The target is a DUF2612 domain-containing protein from Acinetobacter, and the sequence shown may be only one domain of it.

Target sequence: MNSFDIKASIFENFSEFHLSKSFTLAESDFYDTFAKSFSDYSKNDLYEELSKYYNEDVAHFITSNISENQYVEPFENWSEIPLWYYNAFSFGGIINLNTNNLVYYLSGFMNVMISNNIDSNPSSSISRWYDILDLETYYINELSNVLNRNQLKTIALFLCFDVETKDIDLSPPVAGDDSAFAKFWYPYIA

The binding site combines helix residues (D29, D32, T33, F34, K52, Y53, S124, S127, R128, D131) with loop residues (F91, G92, I95, N121, P122, S123). It offers negative charge at D29, D32 and D131, aromatic surface at F34, Y53 and F91, and positive charge at K52 and R128.

The binder is a 64-residue minibinder that meets this site mainly with two helices. Each mutant below is compared with the current lead, which at first is the starting design. Nobody has made or tested any of these binders: the structures and the effects on binding are all computed predictions.

Starting binder: MSFRRRLFNLYLKYRDRLSPENKIIIKKLISAGYPDGRYELLDDGRIFAIYDPDGEETELYVKR

Predicted complex (target, then binder):
Amino acid sequence: MNSFDIKASIFENFSEFHLSKSFTLAESDFYDTFAKSFSDYSKNDLYEELSKYYNEDVAHFITSNISENQYVEPFENWSEIPLWYYNAFSFGGIINLNTNNLVYYLSGFMNVMISNNIDSNPSSSISRWYDILDLETYYINELSNVLNRNQLKTIALFLCFDVETKDIDLSPPVAGDDSAFAKFWYPYIA
Amino acid sequence: MSFRRRLFNLYLKYRDRLSPENKIIIKKLISAGYPDGRYELLDDGRIFAIYDPDGEETELYVKR
């Protein structure tokens, strides 16, 4: 099994997820930090507020996609979402997503991590997606309630993929391993 | 546990009691990736200092 096989599984099992009307990842991250919505600002004031934390290219991206005082995310589907978007907005952006948008952005996250050359020291934002899958029972339970067995298996396979080496380690967890991977995800592969 | 992970756990613990300005400060410290920094809670438990390995410190205030 290789990265192409995992990428094919993501597209096969997650293509039906589309962004719903609710917080996007960018809006959720901004809300987590600033306790405000993009629509609380004029375009010029929003650029200035975003620039307090986000780089100028990110602030420009957001303000360039405001239409009639609302942010309209320009990606047609999750396969178009670039790595920089996850780097910019994942730190606090996951918290306020509804379940549909959580799965939508997770699908794109798995795709970009499979599809890109990842440095050995990934950002703290990127690490958040691994934290919710391996450490946080709330999100694991939420996903288990809405995803079918093949979708959960795809996430489990993704967690076996080493983004730096492009290797896939399907070895069973050692005896006594109490991690979420050992207890929840690995059984979908075995 | 890495300093980055410890700072992130601190952020999660106190996020509802941090001002936007303080949230930005701690997020920037996490992104800087200091390998051997540390933090401590001050005497009343509502104020903490965050240190980097080069001797610089940042003070943040946690609202009650």

## K27N/S31N

Problem: In the binder's second helix, K27 forms a salt bridge with target D29, hydrogen-bonds to T33 and packs against Y53 and F91. S31, one turn further on, only grazes S124. Both become asparagine. Which direction does the predicted affinity for the target move with K27N/S31N?

Solution: Downward, by a plain margin; the starting design remains the current lead. The model gives no reliable placement for the mutant, so its new contacts can't be read. A likely reason is charge: asparagine is neutral and can't replace the salt bridge to D29.

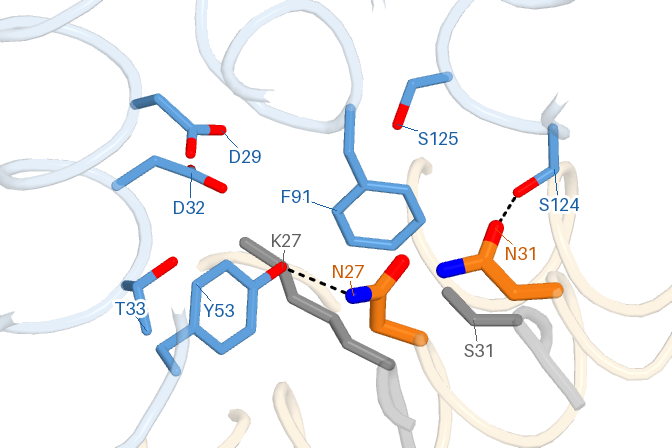
Close-up of K27N/S31N, with the old side chains gray, the new ones orange and target residues including D29, T33, Y53 and F91 blue. These views use one predicted model apiece and draw its polar contacts as dashes; some don't hold up in repeat predictions, and the text doesn't count them.

## F8Y/K23E

Problem: F8, in the binder's first helix, packs on target F91 and R128. K23, in the second, hydrogen-bonds to the backbone of D32 and packs on T33. With respect to the target, is the F8Y/K23E mutant predicted to bind more tightly than the current lead?

Solution: No; predicted binding is plainly weaker, and the lead stays. The modelled pose is too uncertain to show what Y8 and E23 touch. E23 probably hurts by bringing negative charge towards the acidic D32, though the two edits are not separated.

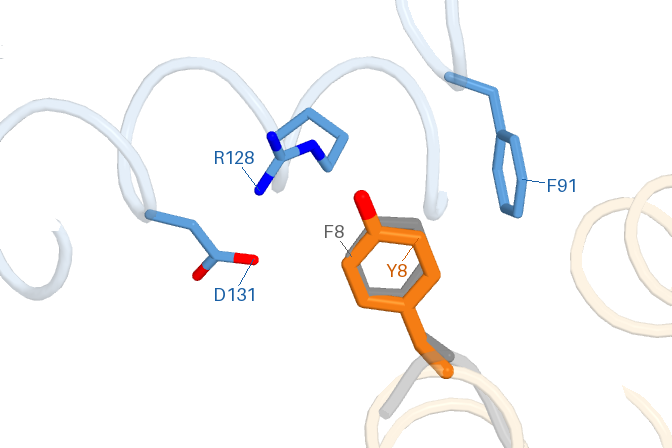
Close-up of F8Y, laid onto the earlier design's pose, with target residues F91, R128 and D131.

## F8E/P20V

Problem: F8 is edited again, this time to an acid, giving up an aromatic ring that packs on F91 and R128. P20, at the second helix, packs on target F34 and becomes valine. Is the F8E/P20V mutant predicted to be a stronger binder than the current lead?

Solution: Yes, far stronger, and it becomes the current lead. E8 still packs on F91, and now packs on and hydrogen-bonds to S124, although its charge sits close to the like-charged D131. V20 keeps the contact with F34. Elsewhere, binder L12 now packs on F91 and R128, while R15 comes near the like-charged R128. The hydrogen bond to S124, which phenylalanine can't make, may explain part of the gain; P20V's share is unknown.

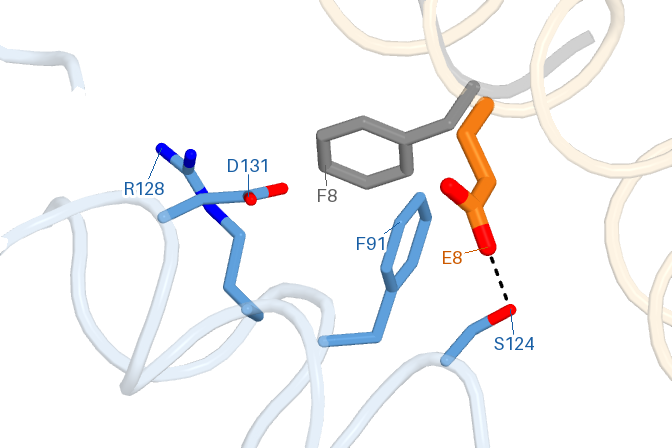
Close-up of F8E with target residues F91, S124, R128 and D131.

## Y11M/L12I

Problem: Y11, in the first helix, hydrogen-bonds to target D32 and packs on F91. Its neighbour L12 packs on F91 and R128. Could Y11M/L12I weaken the interaction with the target?

Solution: Yes, the prediction is a much weaker interaction, so the lead is unchanged. No trustworthy pose emerges to show the new contacts. Methionine's side chain can't replace tyrosine's hydrogen bond to D32, which is a likely part of the loss. L12I is a milder change, but its effect is not isolated.

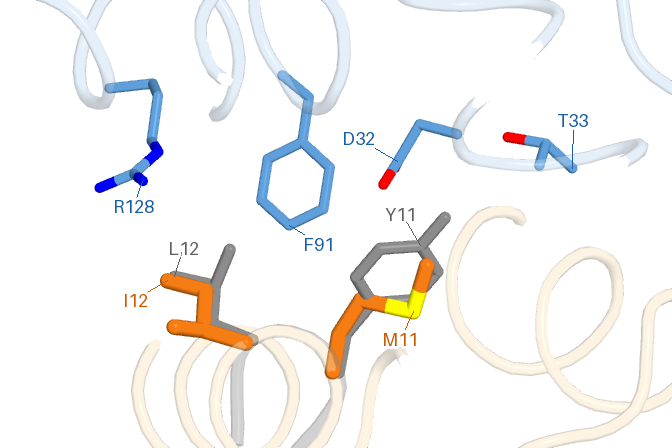
Close-up of Y11M/L12I with target residues D32, T33, F91 and R128.

## R15Y/K27M

Problem: R15, in the binder's loop, forms a salt bridge with target D32 and packs on I95, with R128's like charge nearby. K27 holds its salt bridge with D29, its hydrogen bond to T33 and its packing on Y53 and F91. Which direction does the predicted affinity move with R15Y/K27M?

Solution: Downward, and by a lot; the lead stays. The mutant's contacts can't be stated with confidence. Both edits remove a positive charge that faces a target aspartate, which probably accounts for much of the drop.

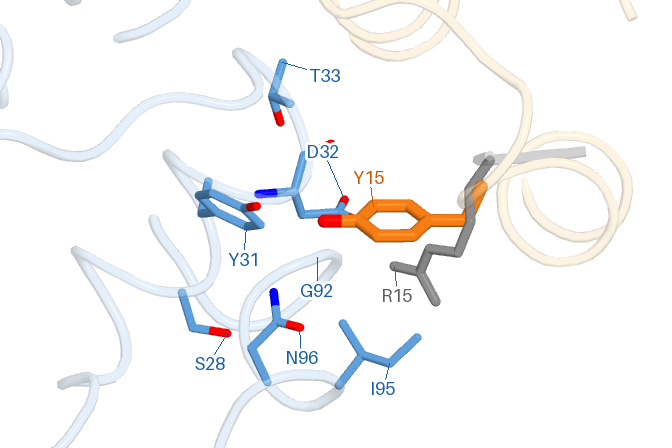
Close-up of R15Y, laid onto the earlier design's pose, with target residues including D32, G92 and I95.

## K27E/S31V

Problem: Here K27, the partner of D29, reverses its charge, and S31, which lightly brushes target Y53, becomes valine. With respect to the target, is the K27E/S31V mutant predicted to bind more tightly than the current lead?

Solution: No; binding is predicted to be far weaker, and the lead holds. The model again fails to settle on a dependable pose. E27 would bring negative charge to negative D29, so repulsion is the likely problem. What V31 contributes can't be told.

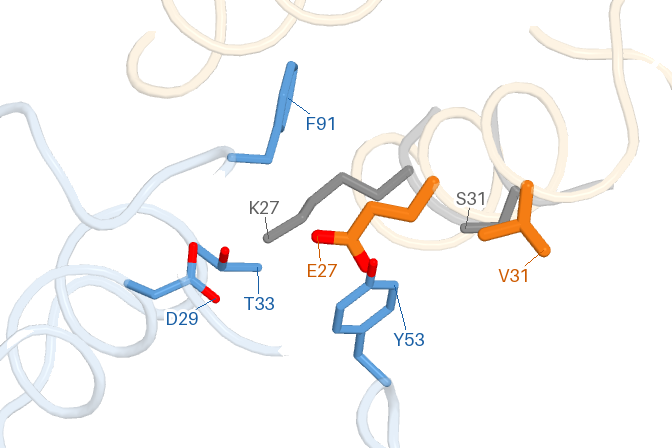
Close-up of K27E/S31V, laid onto the earlier design's pose, with target residues D29, T33, Y53 and F91.

## N22D/S31D

Problem: N22, in the second helix, has no steady contact with the target. S31 still only brushes Y53. Both become aspartate. Is the N22D/S31D mutant predicted to be a stronger binder than the current lead?

Solution: Yes, plainly stronger, and it is the new current lead. D31 now hydrogen-bonds to Y53 and packs on it, while D22 still has no steady target contact. The new contact with Y53 is the likelier source of the gain, but the edits were not tried apart.

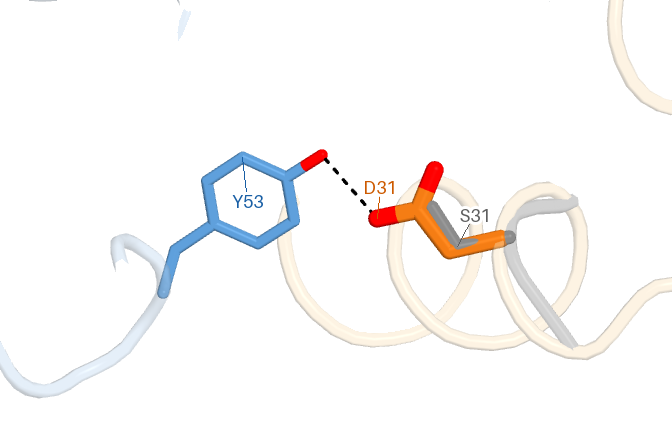
Close-up of S31D with target residue Y53.

## V20E/I30Y

Problem: V20 packs on target F34, and I30, further along the same helix, packs on F91. Could V20E/I30Y weaken the interaction with the target?

Solution: Yes, it is expected to weaken it greatly, and the lead is kept. The pose is too unsure to list new contacts. A charged glutamate is a poor match for the greasy ring of F34, which may be one cause; the effect of I30Y remains open.

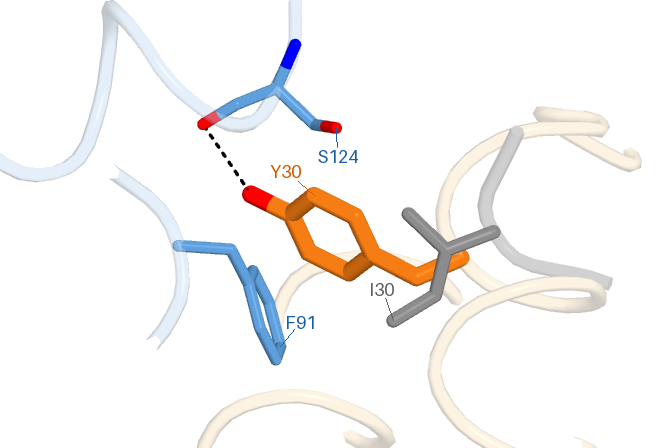
Close-up of I30Y with target residues F91 and S124.

## E8F/V20T

Problem: E8 packs on F91 and S124 and hydrogen-bonds to S124, close to D131. This edit returns it to phenylalanine, while V20, on F34, becomes threonine. Which direction does the predicted affinity move with E8F/V20T?

Solution: Downward, by a wide margin; the lead stays. This time the pose is readable. F8 packs on F91 and R128 but loses S124. T20 packs on T33 and F34 and adds a hydrogen bond to the backbone of T33. L12 loses its packing on F91 and R128, and D31 its packing on Y53. Since T20 gains contacts, the loss of E8's polar contact looks the likelier cause, though this is not proof.

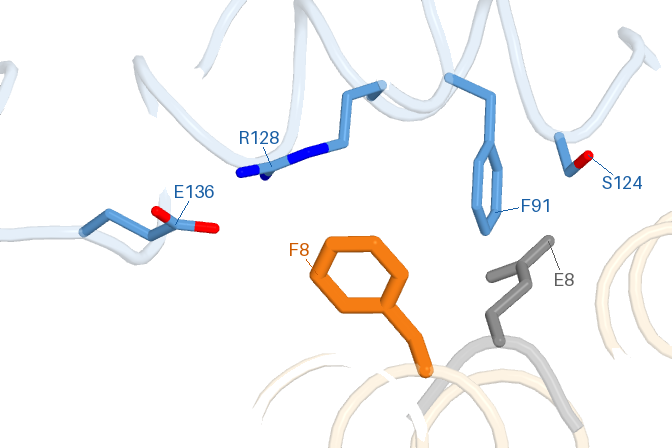
Close-up of E8F with target residues F91, S124, R128 and E136.

## E8Y/I24N

Problem: E8 now becomes tyrosine. I24, in the second helix, packs on target F34, K52 and Y53 and becomes asparagine. With respect to the target, is the E8Y/I24N mutant predicted to bind more tightly than the current lead?

Solution: No; predicted binding is far weaker, and the lead remains. No firm pose is available for the new side chains. Polar asparagine probably suits the rings of F34 and Y53 less well than isoleucine does, but E8Y may matter just as much.

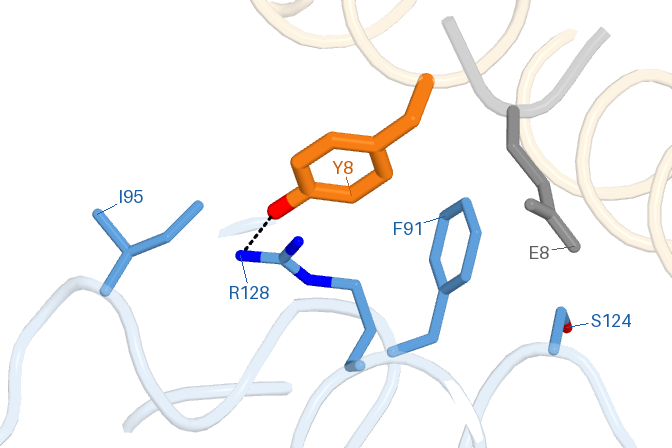
Close-up of E8Y with target residues F91, I95, S124 and R128.

## R4L/K27Y

Problem: R4, near the start of the first helix, hydrogen-bonds to the backbone of target P122. K27 keeps its contacts with D29, T33, Y53 and F91. Is the R4L/K27Y mutant predicted to be a stronger binder than the current lead?

Solution: No, much weaker; the lead is unchanged. The new contacts can't be resolved. Leucine can't make R4's hydrogen bond, and tyrosine can't make K27's salt bridge, so lost polar contacts are a reasonable explanation.

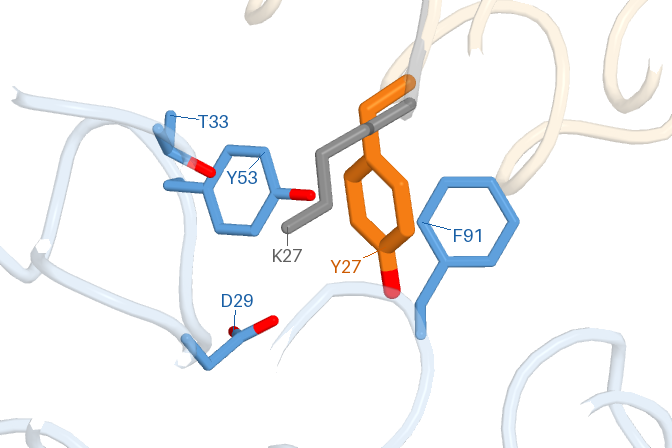
Close-up of K27Y with target residues D29, T33, Y53 and F91.

## Y11N/I24V

Problem: Y11 hydrogen-bonds to D32 and packs on F91; I24 packs on F34, K52 and Y53. Could Y11N/I24V weaken the interaction with the target?

Solution: Yes, a large weakening is predicted, and the lead stays. The model offers no dependable view of N11 or V24. Both replacements are smaller than the originals, so lost packing is a likely factor.

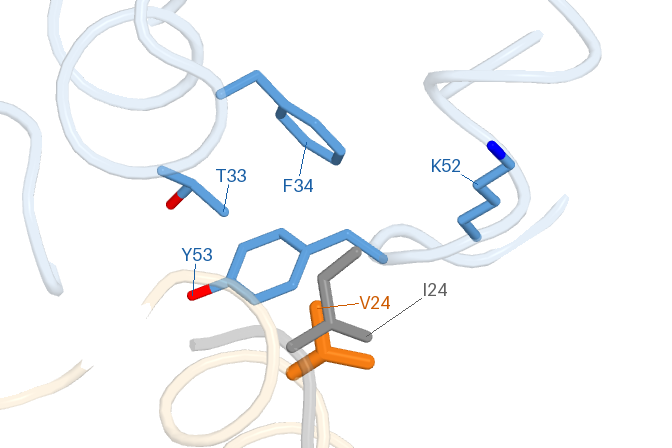
Close-up of I24V with target residues T33, F34, K52 and Y53.

## L12Y/D31L

Problem: L12 packs on F91 and R128. D31 hydrogen-bonds to Y53 and packs on it. Which direction does the predicted affinity move with L12Y/D31L?

Solution: Downward, by a plain margin; the lead holds. Y12 keeps the packing on F91 and R128 and adds a hydrogen bond to the backbone of F91, but L31 has no steady target contact. Losing D31's hold on Y53, which leucine can't hydrogen-bond to, is the likelier cause.

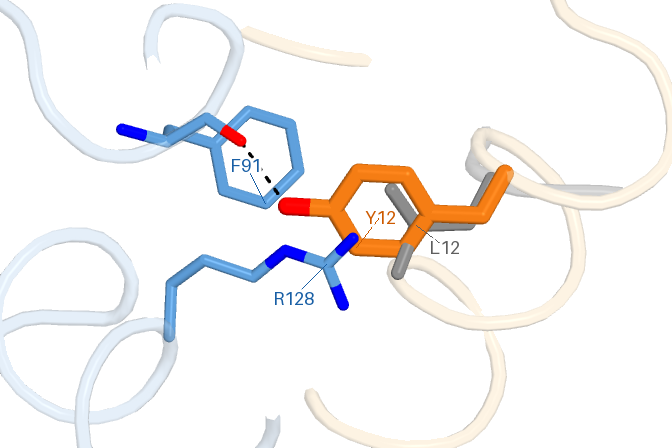
Close-up of L12Y with target residues F91 and R128.

## Y11E/K27L

Problem: Y11, on D32 and F91, becomes glutamate, and K27, on D29, T33, Y53 and F91, becomes leucine. With respect to the target, is the Y11E/K27L mutant predicted to bind more tightly than the current lead?

Solution: No; binding is predicted to be far weaker, and the lead stays. The placement is again too uncertain to read. Both edits probably spoil the charge match, with E11 adding negative charge near D32 and L27 removing the positive partner of D29.

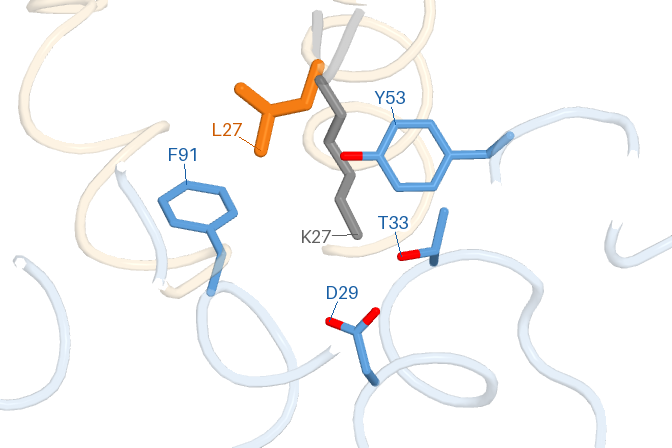
Close-up of K27L, laid onto the earlier design's pose, with target residues D29, T33, Y53 and F91.

## R5Q/E8F

Problem: R5, in the first helix, forms a salt bridge with target D131. E8 touches F91 and S124. Is the R5Q/E8F mutant predicted to be a stronger binder than the current lead?

Solution: No, far weaker; the lead stands. Q5 has no steady target contact, and F8 packs on F91 and R128 without S124. L12 again loses F91 and R128. Neutral glutamine can't keep the salt bridge to D131, a likely cause alongside the loss of E8.

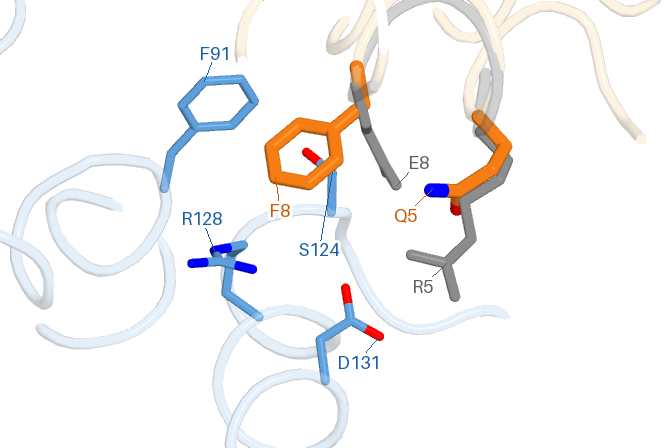
Close-up of R5Q/E8F with target residues F91, S124, R128 and D131.

## The final design

The best predicted design is the starting binder carrying F8E/P20V/N22D/S31D. It is predicted to bind far better than the start.

Final binder: MSFRRRLENLYLKYRDRLSVEDKIIIKKLIDAGYPDGRYELLDDGRIFAIYDPDGEETELYVKR

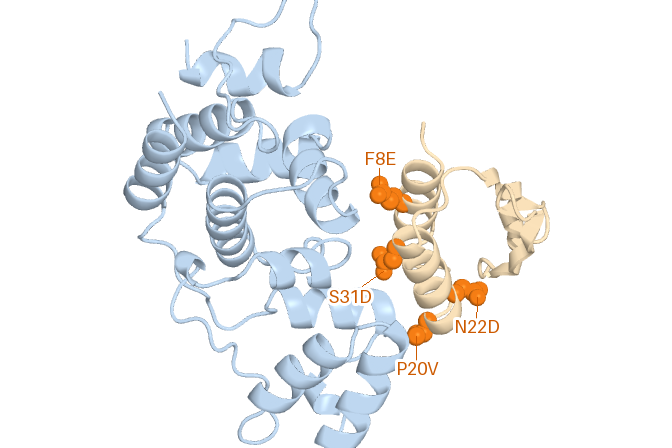
The whole final complex, with the target pale blue, the binder pale orange and the side chains that differ from the start as orange spheres.

## What this target wants from a binder

The predictions favor positive side chains facing the target's aspartates: K27 at D29, R15 at D32 and R5 at D131. K27 has the most evidence, since asparagine, methionine, glutamate, tyrosine and leucine all score as losses there, though always beside another edit. R4 and K23 also look worth keeping for their hydrogen bonds to the backbone of P122 and D32.

Position 11 favors tyrosine, which serves both D32 and F91; methionine, asparagine and glutamate all fare much worse in their pairs. Position 8 favors glutamate, which reaches S124, over phenylalanine or tyrosine, even with D131 nearby. Position 31 favors aspartate, which holds Y53.

Greasy side chains suit positions 12, 20, 24 and 30, against F34, Y53 and F91. The evidence is thinner here, because every edit came with a partner.

What to avoid, on these predictions, is negative charge near D29 or D32, neutral replacements for the salt-bridging residues, and polar or charged side chains against the aromatic patches. An added contact is no guarantee either: T20 and Y12 each gain a hydrogen bond in mutants that are still predicted to lose.